Minibinder design review: FMN-dependent NADH:quinone oxidoreductase

The starting design is a 70-residue helical minibinder that lays its third helix against an FMN-dependent NADH:quinone oxidoreductase from Actinomycetes. Every structure and binding effect described here is computed, not measured.

Target sequence: MPTLLHIDCSIRQDGSVTREITAIFAEEWRRAHPGGTYVYRDLGSSPIPHVDEAAVVAGLLAPQALTGEQRAARAVSEPLIDELRQAGTILLGVPMYNYSIPSALKAWFDRVTVKEHMIEDPAGEGLLTGKRTIVVSAQGGSYAPGTPHEHHDFHRPYLQALLEQIGLGRDVTFVHAEMTLAHSVPALAPFRPIADASREEAVKAVRALATGAPA

Starting binder: MSEKITLEELKKRIRDEMKLDGDELVEKAKELAKKKGKEIPDEIEGDDLKYFDIVIFGFIIIKYYPQYII

Predicted structure:
Amino acid sequence: MPTLLHIDCSIRQDGSVTREITAIFAEEWRRAHPGGTYVYRDLGSSPIPHVDEAAVVAGLLAPQALTGEQRAARAVSEPLIDELRQAGTILLGVPMYNYSIPSALKAWFDRVTVKEHMIEDPAGEGLLTGKRTIVVSAQGGSYAPGTPHEHHDFHRPYLQALLEQIGLGRDVTFVHAEMTLAHSVPALAPFRPIADASREEAVKAVRALATGAPA
Amino acid sequence: MSEKITLEELKKRIRDEMKLDGDELVEKAKELAKKKGKEIPDEIEGDDLKYFDIVIFGFIIIKYYPQYII
Repeated sequence: MPTLLHIDCSIRQDGSVTREITAIFAEEWRRAHPGGTYVYRDLGSSPIPHVDEAAVVAGLLAPQALTGEQRAARAVSEPLIDELRQAGTILLGVPMYNYSIPSALKAWFDRVTVKEHMIEDPAGEGLLTGKRTIVVSAQGGSYAPGTPHEHHDFHRPYLQALLEQIGLGRDVTFVHAEMTLAHSVPALAPFRPIADASREEAVKAVRALATGAPA
Repeated sequence: MSEKITLEELKKRIRDEMKLDGDELVEKAKELAKKKGKEIPDEIEGDDLKYFDIVIFGFIIIKYYPQYII
């Protein structure tokens, strides 16, 4: 039975480009997989506690050796890990905040980056190998080559490294929409056609990906 | 129909439509393009204009709209 894990992490509920595009993917995926399981997690409205020392120690010890505090920390992480392990397709809506990923998504990664998931060789087999990951990102400006911010995109390479570390790196597709400030800032309205074209290409890409077509 | 525009017309558009310093923004964009091995002619269109607009957008964000906005 196919399972989609859909994670959003935008702090905005309305007007979030990533939420809008991931919703399109999810709608198309569910239409294409009517018997499939859909799991949704909104890190923007329901953030996960950051890891602490109890969580780290809980990952190192046998369950019988845990203190009550360590067991409580493990209980925060276990549902996240279970959702990830059950999913065949992982959809991440990840806006760029301060050149990188939102802190709420980092907190999720810190909980699911456990020893049992890690792989030594990116080309090797691991517990999460074989899952398909779609990353939908949005950028207020542009980080393309030849633009003022070209060297400040720490978002995609960081996500790639995190995904590779836990065995998801072999099947990752990045879809992005850029210049989204053209719609958020009235003075930037003259740039809306460029931003709209970028968004249209992202929507086209996610519709194709959701129906199983190659990206 | 391709849009053709001179750099002076583009400076004027930025000043008139956006109320920003079009002279400074266009000159900064030319300087960056030159650093990347692209000489920008006085009249631009098509993909060159699109690239130049994207570069100008980036400088507008740097100067007028602090980066914690995504």

From helix 3, binder F57 sits among target G141, M179, L181, A182, L188 and F191, with binder D53, I54 and I60 on the same largely hydrophobic patch. Binder M18, in helix 1, touches target L188, P190 and F191. Along a neighboring target loop, binder L32 rests against T147 and P148, and binder K36 forms a salt bridge with E150. The binder's tail ends with I70 beside target Y97 and G140.

Each step makes a pair of swaps in the baseline, the best design so far, which at first is the starting design.

Honestly, the F57->I/Q67->N mutant looks like a big step backward in the prediction. The model cannot place it reliably, so there are no new contacts to read. Binder Q67 has no steady target partner, which puts suspicion on trading the broad F57 ring for a shorter, branched side chain.

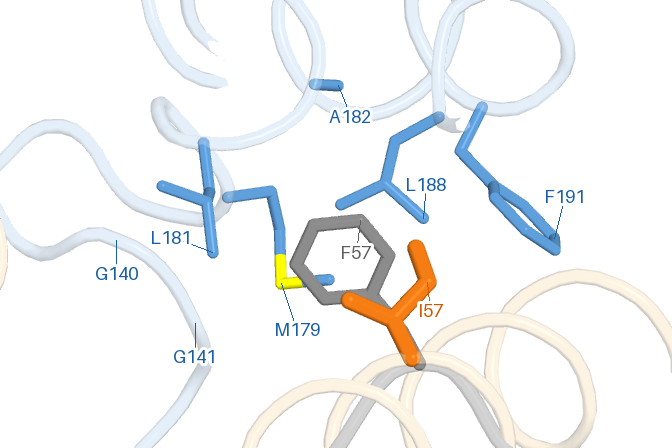
F57->I beside target M179, L181, L188 and F191, with the old side chain gray, the new one orange and target residues blue. In every panel, a dashed line is a polar contact in that particular model; a bond that most other predictions lack is treated as absent in the text.

The D53->E/Y65->F variant is predicted to bind more tightly than the baseline. Binder E53 still lies against target F191 and I194, and F65 keeps tyrosine's contacts with target V185 and L188. A longer side chain at 53 or a less polar ring at 65 could suit these nonpolar partners, but the unchanged contacts do not settle it. Both swaps carry forward.

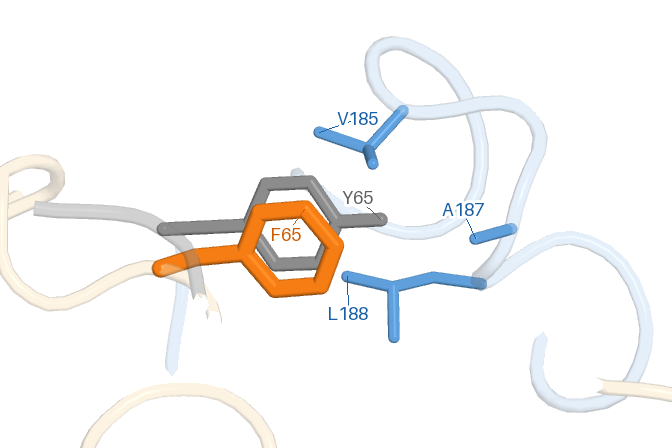
Y65->F with target V185, A187 and L188.

From what the model says, L32->N/I69->T likely weakens binding. In this baseline, binder I69 pairs its backbone with target N98 and Y99; T69 hydrogen-bonds only to N98. Binder N32 gives up target T147 and P148 for a hydrogen bond to the G146 backbone, and binder I70 loses its backbone bonds to target G140 and G141. The new polar contacts apparently do not repay those losses.

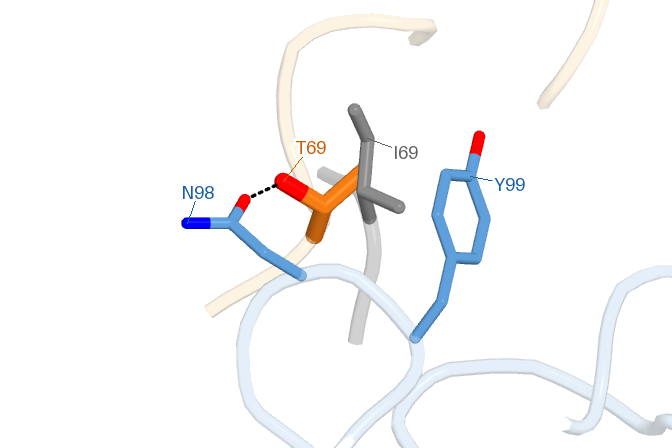
I69->T with target N98 and Y99.

M18->V/K36->I appears detrimental to predicted binding. The shorter binder V18 keeps target P190 and F191 but no longer reaches L188, which binder F65 also loses. Binder I36 still touches target G146 but has no charge to pair with E150. Either swap could be responsible.

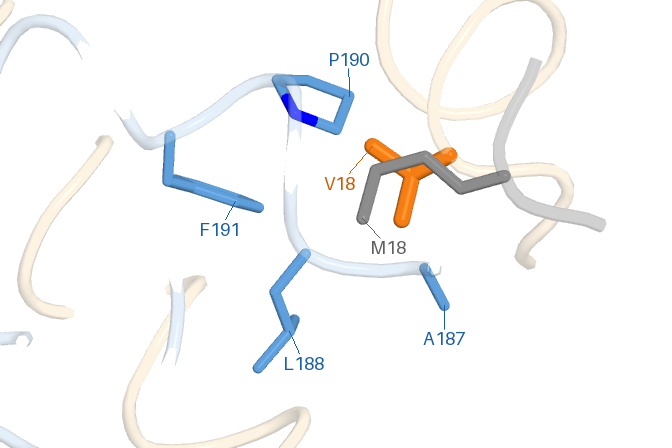
M18->V with target A187, L188, P190 and F191.

In the model, the F57->L/I69->D variant performs far worse than the baseline. Binder L57 retains target M179, L188 and F191 but lets go of G141, L181 and A182. Binder D69 leaves target N98 and Y99 for M96, A138 and Q139, while binder Y68 comes off target L181 and V185. An underfilled pocket and a displaced tail probably both contribute.

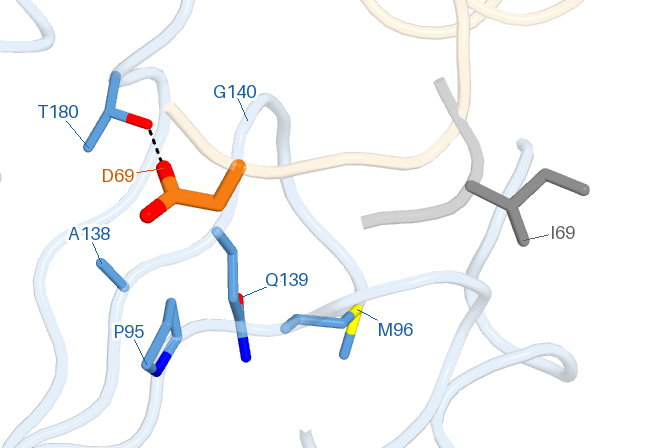
I69->D near target M96, A138 and Q139, with the old binder laid onto the new pose.

The model's verdict on L32->A/I69->V is impaired binding. Both swaps trim a hydrophobic side chain. Binder A32 only grazes target G146 instead of covering T147 and P148, and binder V69 loses the backbone pairing and merely brushes target Y99. Binder V55 also slips off target P148, suggesting a looser fit along that loop.

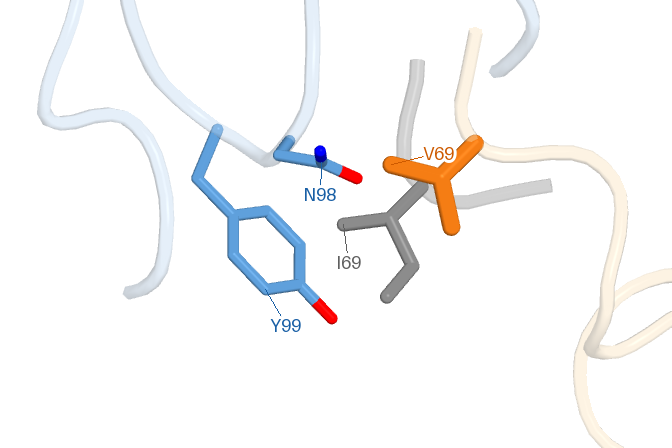
I69->V with target N98 and Y99.

The F57->L/F59->Y mutant looks like a step backward in the prediction. Binder Y59 meets target P148 as phenylalanine does, with no hydrogen bond recorded for its hydroxyl. Binder L57 again misses target G141, L181 and A182, so leucine seems too small for this pocket. The milder loss than with F57->L/I69->D hints that aspartate adds a cost of its own.

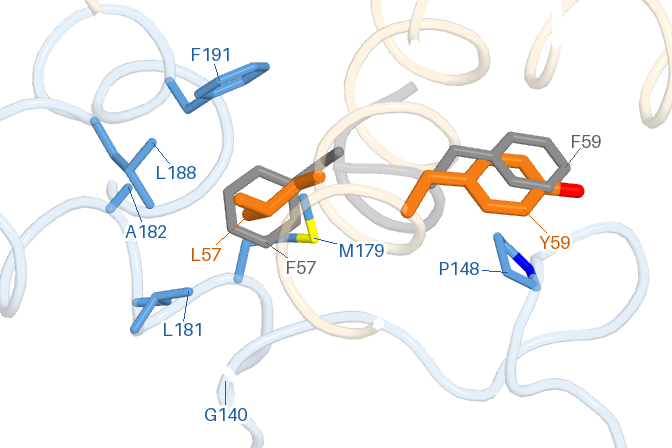
F57->L/F59->Y with target P148, M179, L181, L188 and F191.

The M18->L/K50->F variant is expected to bind far more weakly than the baseline. No dependable pose emerges, so contacts cannot explain the result. Leucine may fit target L188, P190 and F191 less well than flexible methionine, or a bulky ring may be unwelcome at binder 50, where lysine only skims target I194.

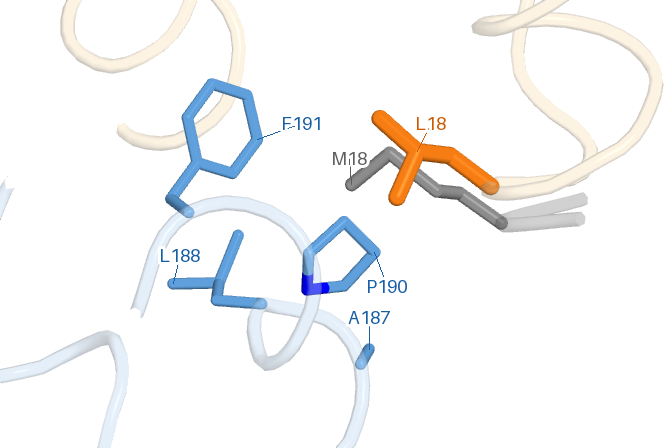
M18->L with target A187, L188, P190 and F191.

According to the model, L32->N/I69->A likely diminishes binding. Binder N32 again exchanges target T147 and P148 for the G146 backbone. Binder A69 has only glancing contact with target Y99 and H149, and binder I70 loses its bonds to target G140 and G141. Removal of L32 is a common thread in these setbacks, although it always comes with a change at 69.

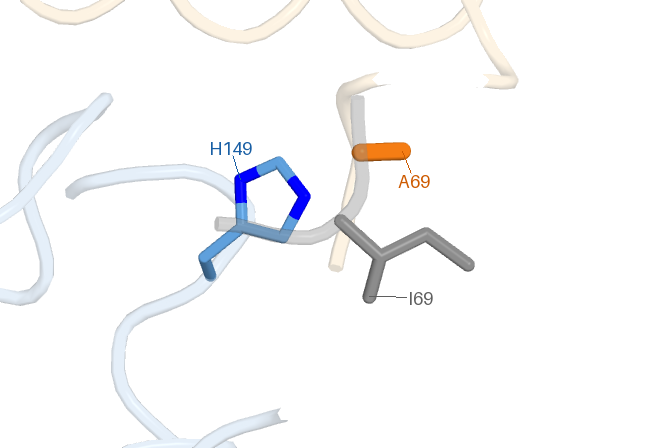
I69->A near target H149, with the old binder laid onto the new pose.

K36->N/E53->L appears beneficial to predicted binding. Binder L53 puts a nonpolar side chain against target F191 and I194, plausibly a better match than a carboxylate, and binder V55 gains target T147. Binder N36 stays by target G146 without the salt bridge to E150, so that ion pair seems dispensable here. Neither swap is tested alone, and both enter the baseline.

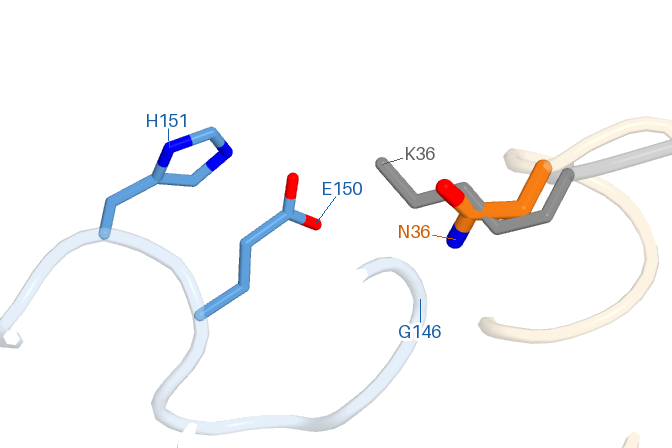
K36->N with target G146, E150 and H151.

The F65->Y/I69->T variant performs better than the baseline in the model. Binder Y65, the original residue, keeps target V185 and L188. Where I69 in this baseline pairs its backbone only with target N98, T69 pairs with Y99 too and adds a side-chain hydrogen bond to N98. Threonine has isoleucine's branching plus a hydroxyl, which may help seat the tail. Its earlier loss alongside L32->N could therefore reflect that partner or the different background. Both swaps carry forward.

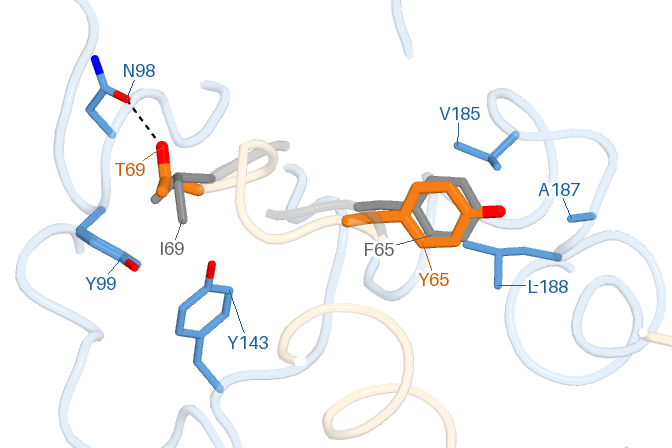
I69->T/F65->Y with target N98, Y99, V185 and L188.

For F57->Y/I61->V, the model predicts impaired binding. Binder Y57 hydrogen-bonds to the backbone of target G140, M179 and L181, but loses nonpolar contact with L181 and A182. The smaller binder V61 keeps target L181 and drops H149, and binder L53 comes off target F191. The added hydrogen bonds seem not to make up for the poorer packing.

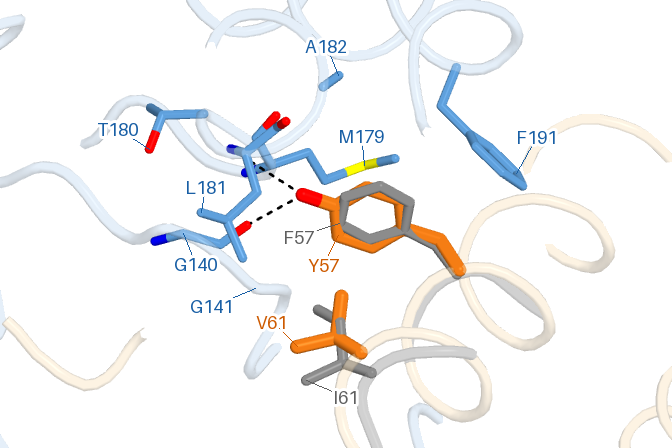
F57->Y/I61->V with target G140, M179, L181, A182 and F191.

Honestly, the modelled N36->K/I70->P mutant looks like a major step backward. Binder K36 restores the salt bridge with target E150, but the tail moves. I70 nestles among target M96, Y97, G140 and L181, with backbone hydrogen bonds to G140, G141 and Y143; P70 shifts toward target R12, V17 and S184. Proline has no backbone NH to donate and restricts the chain's shape. It is the likelier culprit, since earlier baselines accommodate K36.

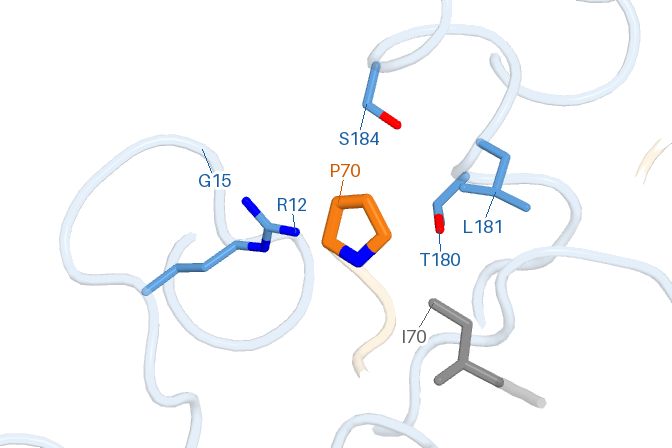
I70->P near target R12, L181 and S184, with the old binder laid onto the new pose.

The M18->H/V55->Y variant is predicted to bind far less tightly than the baseline. The more polar binder H18 keeps target P190 but loses F191. Binder Y55 gives up target P148 and hydrogen-bonds to the G146 backbone, while binder Y51 loses its own bond there. The large ring may be crowding its neighbor out.

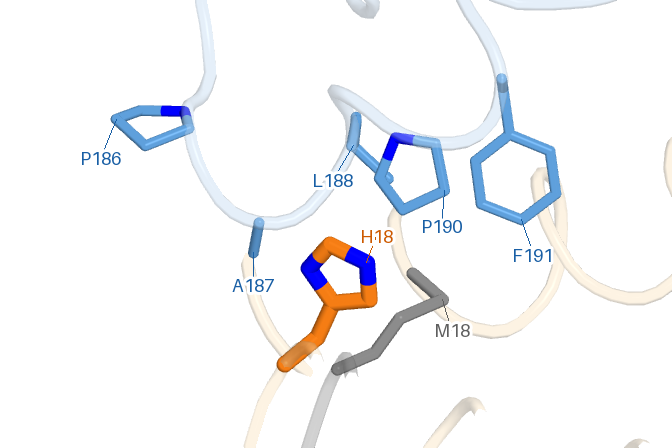
M18->H with target L188, P190 and F191.

From what the model says, L53->Y/F59->N likely cuts binding sharply. The binder has no trustworthy placement, leaving the cause open. Tyrosine adds bulk where binder L53 meets target F191 and I194, and asparagine removes the binder ring that rests on target P148.

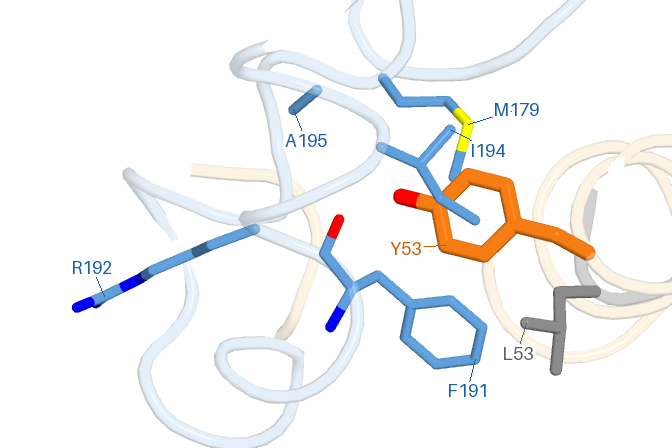
L53->Y near target F191 and I194, with the variant laid onto the earlier design's pose.

T69->I/I70->D appears strongly detrimental to predicted binding. Binder I69 loses the hydrogen bonds to target N98 and Y99 and only brushes M96 and Y97. Binder D70 leaves isoleucine's site for target S10 and P95. Earlier baselines hold I69 in place, so the likelier cause is the charge at 70, in a site lined by nonpolar side chains.

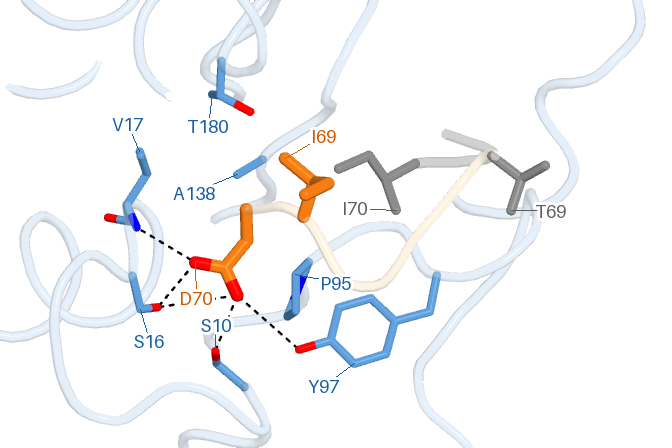
I70->D/T69->I near target S10, P95 and Y97, with the old binder laid onto the new pose.

In the prediction, the L53->Y/Y65->H variant performs far worse than the baseline. Binder Y53 still touches target F191 and I194, but neighboring binder I54 loses I194. Binder H65 abandons target V185 and L188 and just grazes Y99, and binder T69 loses its backbone bond to target N98. Histidine may be too polar for that patch, though Y53 remains suspect because both variants carrying it fare badly.

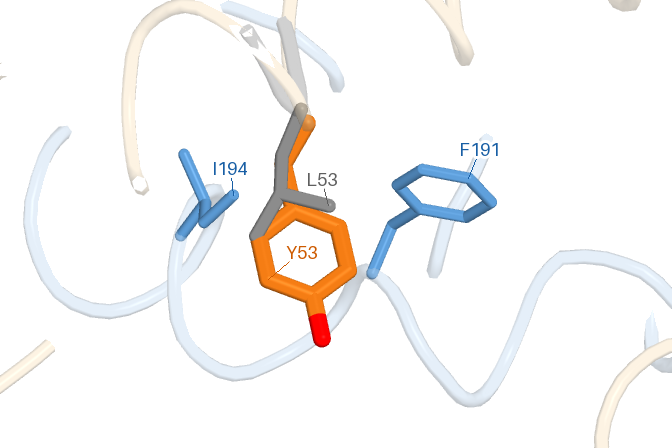
L53->Y with target F191 and I194.

The best design overall is the baseline reached with F65->Y/I69->T. It differs from the start by K36->N/D53->L/I69->T, has a confidently modelled interface, and is predicted to bind far better.

Final binder: MSEKITLEELKKRIRDEMKLDGDELVEKAKELAKKNGKEIPDEIEGDDLKYFLIVIFGFIIIKYYPQYTI

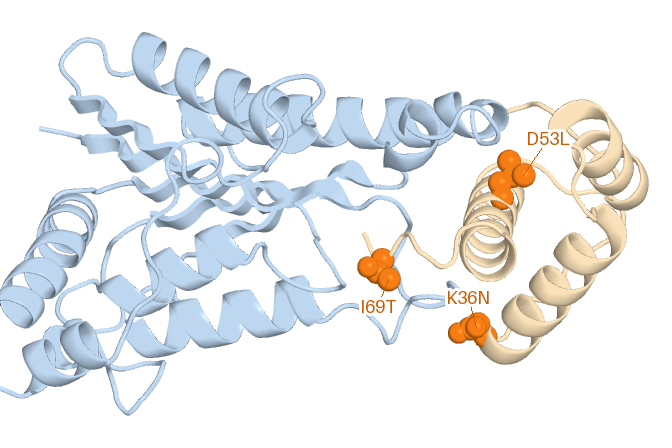
The final complex, with the target pale blue, the binder pale orange and side chains that differ from the start as orange spheres.

The predictions favor a binder that covers the target's hydrophobic patch with closely fitting nonpolar side chains. At its center, binder 57 does best as phenylalanine against target M179, L181, A182, L188 and F191; variants with isoleucine, leucine or tyrosine all fall short. Around it, the favored binder residues are leucine at 53 against target F191 and I194, methionine at 18 against P190 and F191, and tyrosine or phenylalanine at 65 against V185 and L188. Along target T147 to H149, the favored design keeps hydrophobic binder L32, V55, F59 and I61, and needs no salt bridge from binder 36.

In the tail, the predictions favor backbone pairing, with binder T69 hydrogen-bonded to target N98 and Y99 and binder I70 tucked against target M96 and Y97 while bonding to G140 and G141. They argue against aspartate at binder 69 or 70, proline at 70, tyrosine at 53 or 55, histidine at 18 or 65, and giving up nonpolar contact to gain a hydrogen bond. Because every step pairs its swaps, these preferences for single positions remain inferences.